# Fitting a minibinder to an LVIVD repeat-containing protein

A tyrosine lay at the centre of the binding site on the target, an LVIVD repeat-containing protein from Flavobacteriaceae. A 64-residue minibinder directed at this site was edited step by step, each variant being made from the running best and compared with it. All structures and binding effects described here were computed rather than measured.

Target sequence: MKQKLFKLFTFSISLILMGCFGYNGNDDDDGPNTIDWPQSAYSPVFMDREEFETTTELLPPQTIVNSGKIYVKDALLFINEVHEGFHIINNANPENPQNIAFLKVIGSSDISIKNNSLYVDNAVDLIALRINDTYDSVEITKRITDIFPNPLAISPDGHQAAYSEGLIVVDWELNE

Starting binder sequence: RVVRLDPERDDGRFERVEDDDVIVFALPGGIVIVATDDGDLVQLRAEDGVFVLDLDEVREVLSR

Structure prediction before any mutation:
Amino acid sequence: MKQKLFKLFTFSISLILMGCFGYNGNDDDDGPNTIDWPQSAYSPVFMDREEFETTTELLPPQTIVNSGKIYVKDALLFINEVHEGFHIINNANPENPQNIAFLKVIGSSDISIKNNSLYVDNAVDLIALRINDTYDSVEITKRITDIFPNPLAISPDGHQAAYSEGLIVVDWELNE
Amino acid sequence: RVVRLDPERDDGRFERVEDDDVIVFALPGGIVIVATDDGDLVQLRAEDGVFVLDLDEVREVLSR
């Protein structure tokens, strides 16, 4: 049994790398990709980090709209709603699956579960969380910040959001 | 157990390896994160590109 108390260790692991660089260096003498792109049909929605870190929560069951990866743990299915979170389905009876909750995680694409902890990408972060036995609350137990590119930095129609220091793109709204 | 990890992914996702008592995440920029049995996340440093990780050495370091 591992000790659950915090250990103050300095970790240094020498990792053996077998590097394989796929480098597509083009000498760009004439900037041949100066294309006048159509303006995006969408506008980015920004959130500061303090607000962003409070957005993960459990919600009542939601309708599946744009599903992604599926993770199976015991009788439960976790179905990614792409960039929005995970539908939690009780599949103990496969003929009658029960949608029991929605785990909202902005910018999520995948989930892993070990013991009682869930590990999820949260836009630019990796988080660890726990869900209570009644599936109505969630606790963030660890956050590693700024380790992913934000998948929401690209609009649904392929445009890059302008960089804004201290802000995180959390959504895109269709322009009127 | 020895695993080969490629942290450079097209969609900005992470590559992961699940084993009995750890999950290892390989991320762009030579970042390795280990989820431990007690629900912690420990960040380790690695070189960029594809690399090989010995999970028994990882476990030994984390258990100290």

In the starting model, the target's tyrosine, Tyr119, formed a hydrophobic patch with Leu126 and Ile144. The binder covered it with Ile23, Phe25, Ile33, Ala35 and Leu41, all on β-strands. Around the patch, binder Arg13, Arg16 and Asp40 formed salt bridges with target Asp121, Asp110 and Lys142, respectively.

## The hydrophobic patch and its acidic rim

The first variant combined Leu41Phe and Ala46Leu. Binder Leu41, on strand 5, lay against target Tyr119, Leu126, Ile127, Ala128, Lys142 and Ile144, while loop residue Ala46 had no lasting contact. Against the target, this variant was predicted to perform far better than the starting design, and it became the running best.

Phe41 met the same residues in a shifted pose, and the backbone hydrogen bonding to target Lys114 passed from binder Asp19 and Asp20 to Asp21. The larger ring may have covered the patch more fully, although this comparison could not separate the edits.

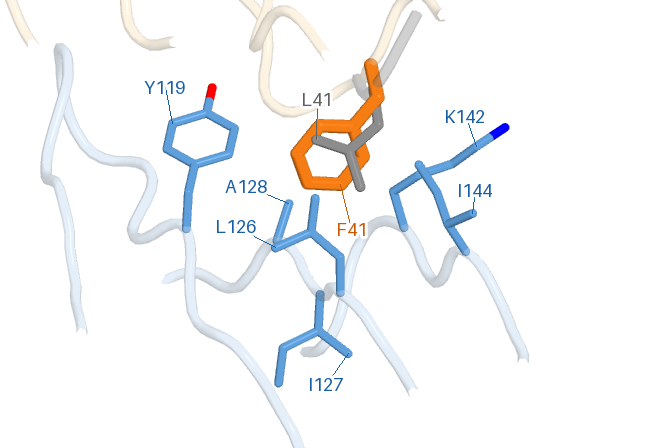
Leu41Phe is shown among target Tyr119, Leu126 and Ile144, with the old binder laid onto the new pose, the old side chain gray, the new one orange and target residues blue. Each close-up shows one of several predicted models, with close polar atoms joined by dashes; only those that persist from model to model count as bonds in the text.

Arg13Val and Phe14Gln altered a binder loop. Arg13 had paired with target Asp121, hydrogen-bonded to the backbone of Ala123 and Pro149, and rested on Phe148, Pro149 and Pro151. Phe14 had touched target Asp110, Asp121 and Phe148. The binder with these edits was expected to bind far less avidly than the running best.

No reliable complex emerged. Valine cannot supply arginine's charge or side-chain hydrogen bonds, and glutamine lacks an aromatic face, so either loss could have been responsible.

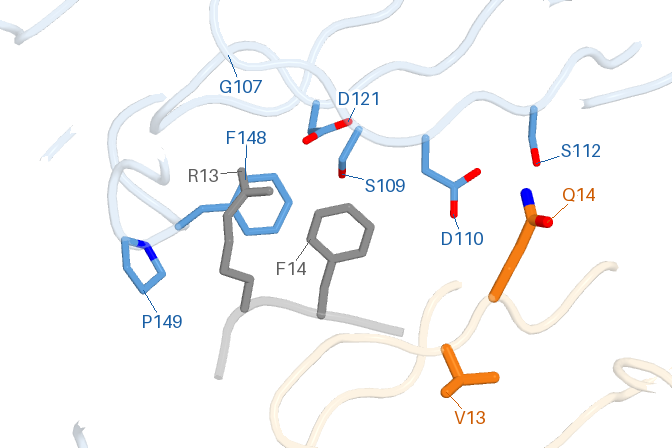
Arg13Val and Phe14Gln are laid onto the earlier pose near target Asp110, Asp121, Phe148 and Pro149.

Phe41Ser replaced the binder's ring on the hydrophobic patch, and Glu60Trp changed a helix residue with no regular target partner. After these edits, the predicted affinity was far lower. The binder could not be placed with confidence. A small, polar serine probably left the patch poorly covered, though the tryptophan may also have contributed.

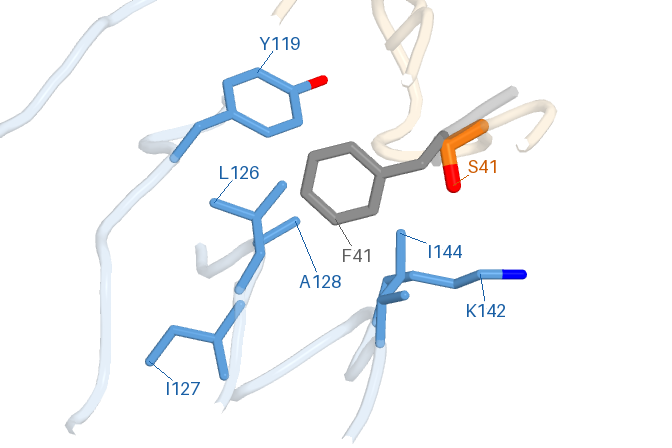
Phe41Ser is shown with target Tyr119, Leu126, Lys142 and Ile144.

Pro7Lys, in a loop, and Leu53Phe, on strand 6, changed binder residues that made no sustained contact. Against the target, the variant was predicted to perform far worse than the running best. Its pose was uncertain, and the contacts offered no explanation. Losing a rigid proline or enlarging a strand residue might have disturbed the binder's own fold.

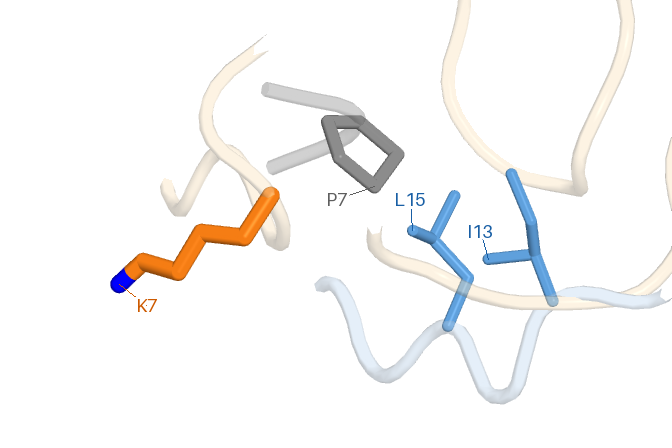
Pro7Lys is laid onto the earlier pose near target Ile13 and Leu15.

Arg13Met and Arg16Asn changed the binder's arginines at the acidic rim. Arg13 had engaged target Asp121 and the nearby loops, while Arg16, on strand 2, had paired with target Asp110 and hydrogen-bonded to Ser112. The binder with these edits was expected to bind far less avidly than the running best.

There was no dependable pose to inspect. Neither neutral replacement can form a salt bridge, which suggested that the rim favored positive partners, without showing which arginine mattered more.

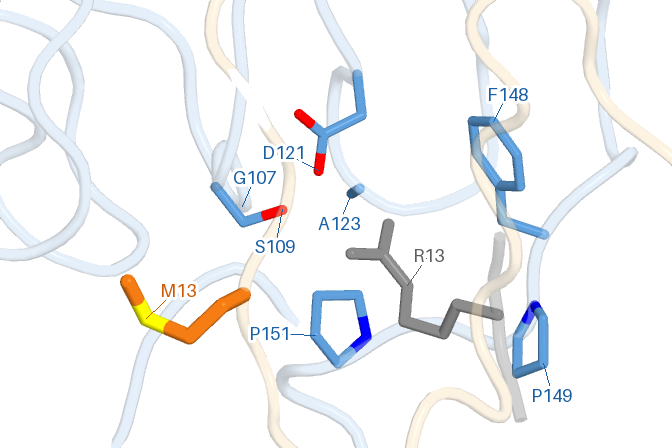
Arg13Met is laid onto the earlier pose beside target Asp121, Ala123, Pro149 and Pro151.

## The periphery and the aromatic contacts

Val22Trp, Glu47His and Glu60Phe came together. Binder Val22, on strand 3, only grazed target Lys114, and the loop and helix glutamates had no stable target partners. After these edits, the computed affinity was far lower. The binding mode was unresolved, and lost contacts did not account for it. Added bulk may have strained the binder, but no single edit could be blamed.

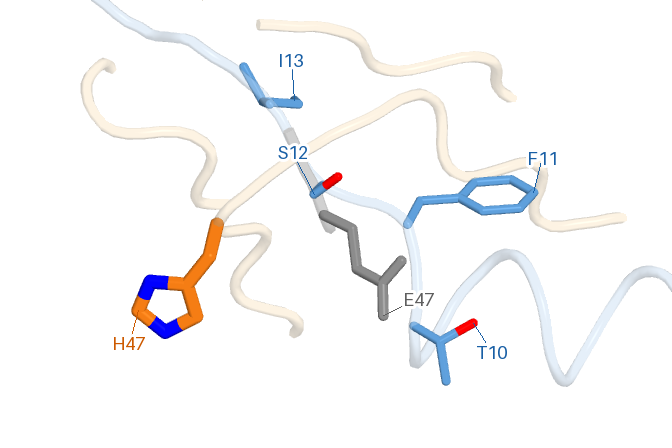
Glu47His is laid onto the earlier pose near target Thr10, Phe11, Ser12 and Ile13.

Phe14Lys was paired with Arg45Gln. Binder Phe14 had lain against target Asp110, Asp121 and Phe148, whereas Arg45, on strand 5, merely brushed target Phe9. Against the target, the variant was predicted to perform far worse than the running best.

Lys14 formed a salt bridge with target Asp121 and still touched Phe148, while Gln45 found no steady partner. The pose shifted, however, parting binder Arg13 from target Pro151 and breaking a backbone hydrogen bond between binder Gly39 and target Thr141. The new charge pair apparently could not repay the combined losses.

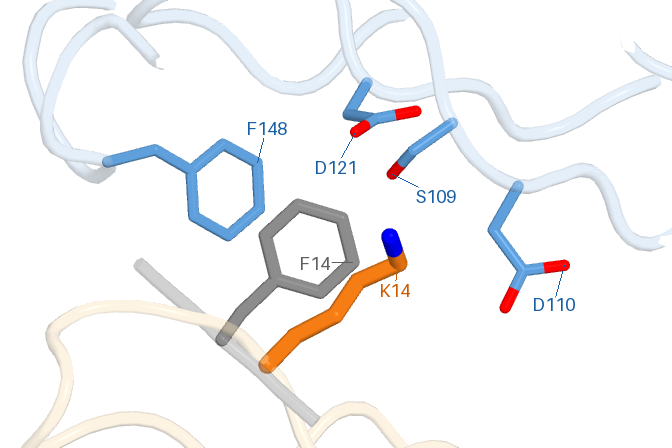
Phe14Lys is shown near target Asp110, Asp121 and Phe148, with the old binder laid onto the new pose.

Phe41Leu, made alone, returned the binder residue over target Tyr119, Leu126 and Ile144 to its starting identity while retaining Leu46. The binder with this edit was expected to bind far less avidly than the running best.

Leucine did not reach target Ala128, and in the shifted pose binder Gly39 lost backbone hydrogen bonds to target Tyr119 and Thr141. This isolated the value of Phe41 in this background, where its bulk probably helped seat the sheet.

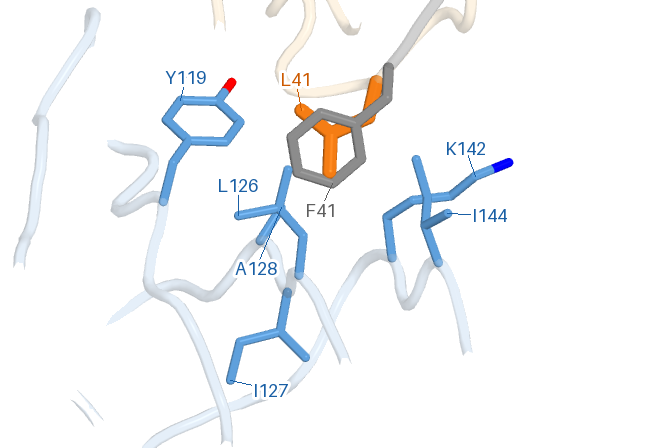
Phe41Leu is shown with target Tyr119, Leu126, Ala128 and Ile144.

## Strand 3 and the loop facing target Lys114

The next variant carried Arg9Lys, Leu27Arg and Gly49Glu. Binder Leu27, on strand 3, nestled against target Ile147 and Phe148, while the other two were loop residues without persistent contacts. After these edits, the predicted affinity was far lower. No trustworthy pose was found. Placing a charge against nonpolar side chains was a plausible cause, though the loop edits were not tested separately.

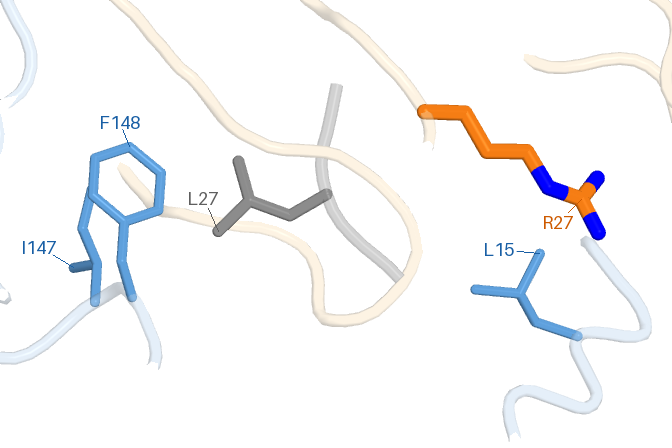
Leu27Arg is laid onto the earlier pose near target Leu15, Ile147 and Phe148.

Phe25Trp enlarged a ring on binder strand 3 that rested on target Tyr119 and Leu126. Against the target, the variant was predicted to perform about on par with the running best, and it was not kept.

The indole additionally reached target Asp110 and Val120. As the pose shifted, binder Arg16 settled against target Ser112, and binder Ala35 gained a backbone hydrogen bond to target Lys114. The site seemed to have room for tryptophan, but the extra contacts brought no clear advantage.

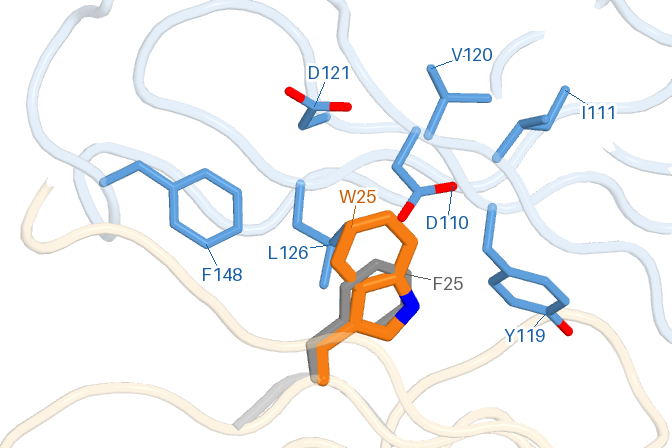
Phe25Trp is shown among target Asp110, Tyr119, Val120 and Leu126.

Asp37Asn neutralized a binder loop residue that formed a salt bridge with target Lys114 and a backbone hydrogen bond with Asn115. The binder with this edit was expected to bind far less avidly than the running best. Its placement was uncertain. Because asparagine nearly matches aspartate in shape, this particular design may have depended on the charge.

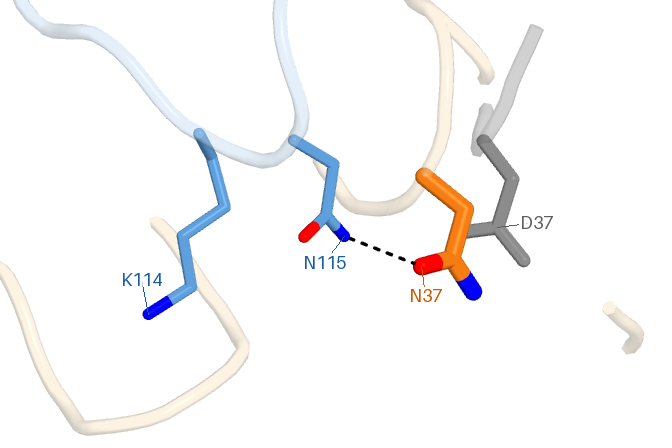
Asp37Asn is shown beside target Lys114 and Asn115.

Glu15Arg, Phe25Trp and Phe41Leu were then combined. Binder Glu15, on strand 2, had no lasting contact, while both phenylalanines pressed on target Tyr119 and Leu126. After these edits, the modelled affinity was higher, and the variant became the running best.

Trp25 touched target Tyr119 and Leu126, and Leu41 touched these along with Lys142 and Ile144. The shifted pose gained the backbone bond from binder Ala35 to target Lys114 but lost hydrogen bonds to target Ser112 and Tyr119. Alone, Phe25Trp had been about neutral and Phe41Leu strongly unfavorable. A larger residue at one position may have complemented a smaller one on the same patch, although a contribution from Arg15 could not be excluded.

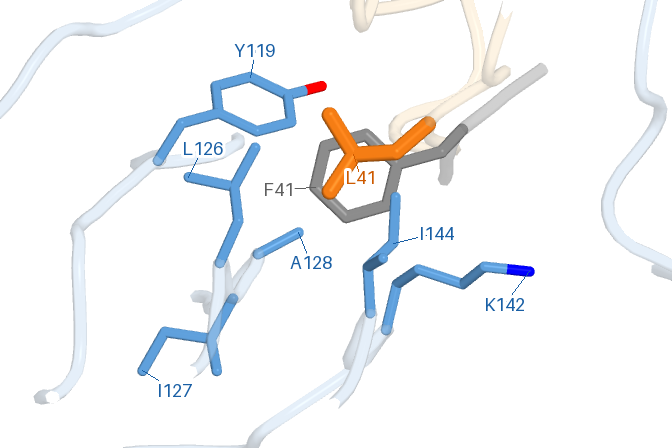
Phe41Leu is shown against target Tyr119, Leu126, Lys142 and Ile144.

## The loops and the sheet between them

Gly12Trp added a large side chain at a binder loop position with no regular target contact. Against the target, the variant was predicted to perform roughly as well as the running best, which stayed unchanged. Although the pose shifted, Trp12 found no steady partner, so its added surface presumably went unused.

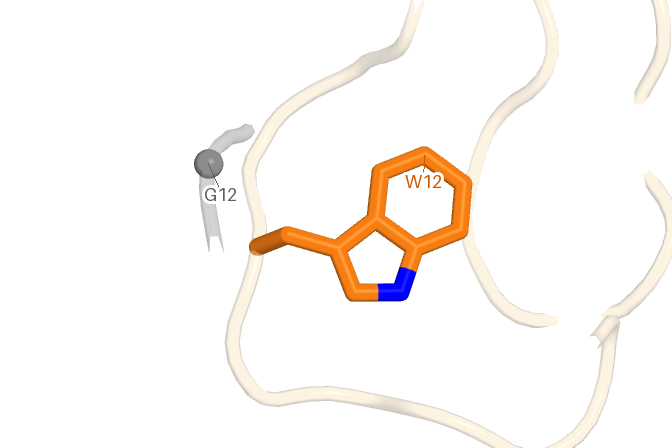
Gly12Trp is shown with no target residue close enough to be drawn.

Leu27Ala, Gly39Tyr and Val61Ile followed. Binder Leu27 lay against target Ile147 and Phe148, and Gly39, on strand 5, skimmed target Ser117, Tyr119, Ala128 and Thr141. Helix residue Val61 made no sustained contact. The binder with these edits was expected to bind far less avidly than the running best.

The complex could not be modelled reliably. Alanine may have left a gap, or tyrosine may have crowded a close approach that suited glycine.

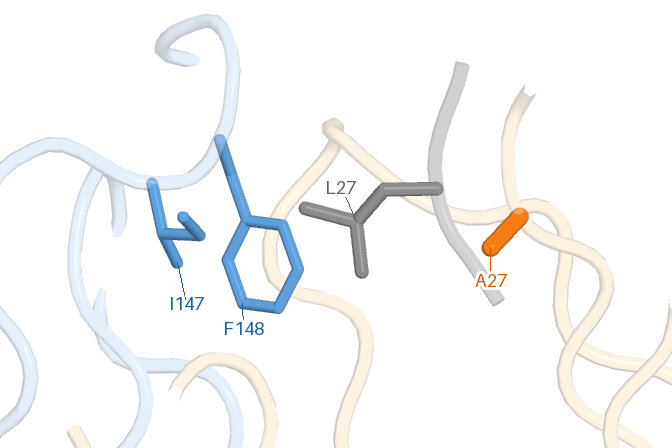
Leu27Ala is laid onto the earlier pose beside target Ile147 and Phe148.

Asp48Tyr changed another binder loop residue that lacked a stable target partner. After this edit, the predicted affinity was far lower. No convincing pose remained, and the contacts did not explain why. Aspartate often stabilizes turns, so an effect on the binder's shape was possible.

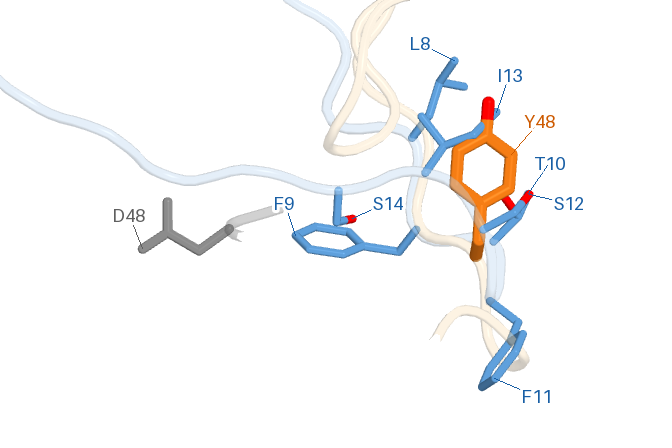
Asp48Tyr is laid onto the earlier pose near the target segment from Leu8 to Ser14.

Asp37Asn was tried again, now in the binder carrying Arg15, Trp25 and Leu41. Asp37 still paired with target Lys114 and made a backbone hydrogen bond with Asn115. Against the target, this variant was predicted to perform better than the running best, and it took that place.

In a shifted pose, Asn37 hydrogen-bonded to target Lys114 and kept the bond to Asn115. The same edit had thus given opposite results. The altered sheet may have positioned the loop to suit a neutral amide, but the contacts alone did not explain the reversal.

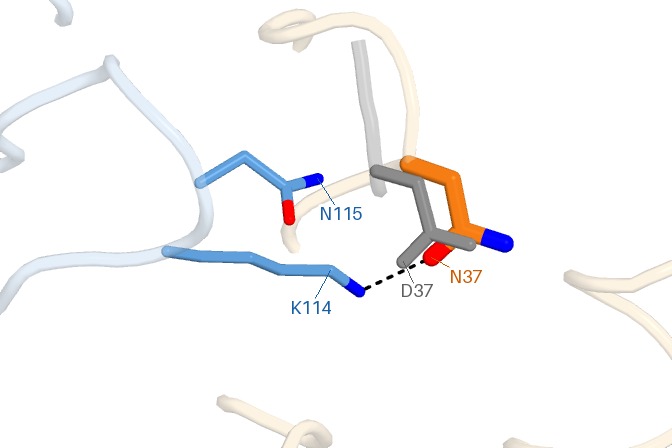
Asp37Asn is shown beside target Lys114 and Asn115, with the old binder laid onto the new pose.

Arg13His, Phe14Ser and Glu18Arg changed the binder's loop and strand 2. Arg13 and Phe14 had engaged the target around Asp121, Phe148 and Pro149, and Glu18 had hydrogen-bonded to target Tyr71. The binder with these edits was expected to bind far less avidly than the running best.

The pose moved, and His13 made no lasting contact. Ser14 retained only target Phe148, while Arg18 touched target Tyr71 without the hydrogen bond. The shorter loop side chains probably could not span the rim, although each edit had removed an interaction.

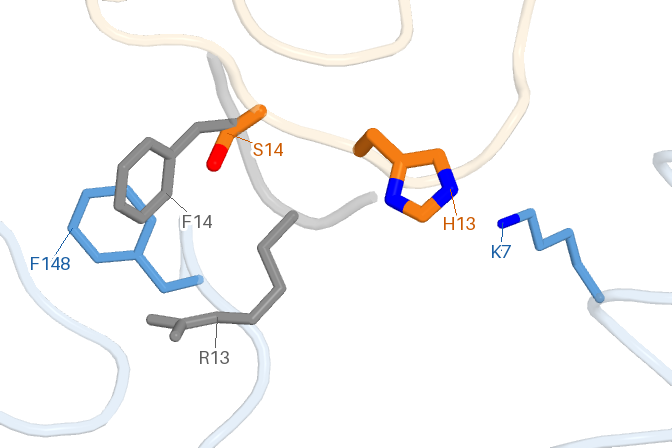
Arg13His and Phe14Ser are shown with target Lys7 and Phe148, with the old binder laid onto the new pose.

Trp25Phe and Asn37Asp restored two starting residues. Binder Trp25 had covered target Tyr119 and Leu126, and Asn37 had bonded to target Lys114 and Asn115. After these edits, the computed affinity was lower, and the running best was retained.

Phe25 kept the same partners and Asp37 regained its salt bridge. Hydrogen bonds to target Ser112 returned, while binder Asp40 lost its packing against target Lys142. The result agreed with the preference for Asn37 in the Trp25 binder, but the smaller ring's share remained unknown.

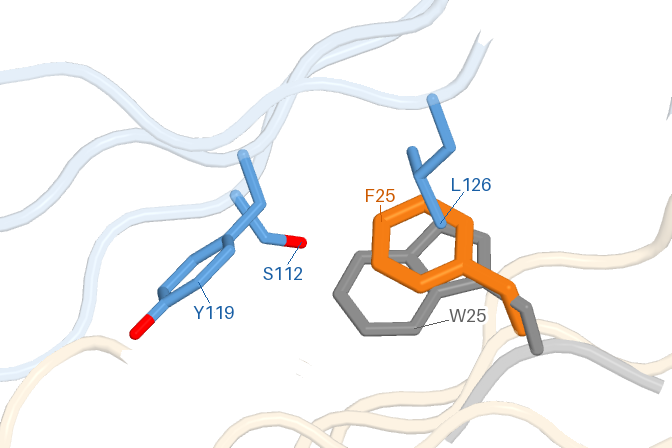
Trp25Phe is shown with target Ser112, Tyr119 and Leu126.

## The whole interface

The best design overall carried Glu15Arg, Phe25Trp, Asp37Asn and Ala46Leu, with position 41 back at leucine. Its interface was modelled with confidence, and it was predicted to bind far better than the starting design.

Final binder sequence: RVVRLDPERDDGRFRRVEDDDVIVWALPGGIVIVATNDGDLVQLRLEDGVFVLDLDEVREVLSR

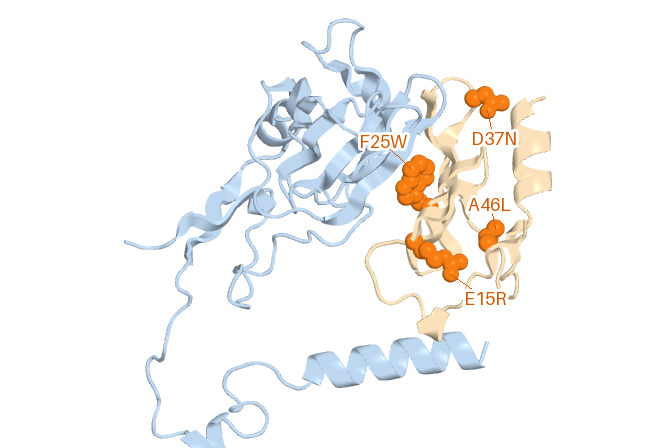
The whole final complex is shown with the target pale blue, the binder pale orange and the side chains that differ from the start as orange spheres.

The predictions favored a nonpolar binder sheet over target Tyr119, Leu126 and Ile144, with binder positions 25 and 41 best considered together. Phe41 suited the Phe25 background, while Trp25 with Leu41 did better still in the company of Arg15. Binder Ile33 and Ala35 completed the cover, and Leu27 extended it to target Ile147 and Phe148.

At the rim, the favored designs kept binder Arg13 and Arg16 opposite target Asp121 and Asp110, with an aromatic Phe14 alongside. They also kept binder Glu18 at target Tyr71 and binder Asp40 at target Lys142. Position 37 called for a polar partner for target Lys114, with the choice of aspartate or asparagine depending on the rest of the binder.

The predictions disfavored variants that removed the rim arginines, placed small or polar residues at binder positions 14, 27 or 41, or enlarged Gly39, although this evidence came from combined edits. They also argued against treating positions outside the interface, such as binder Asp48, as free to change.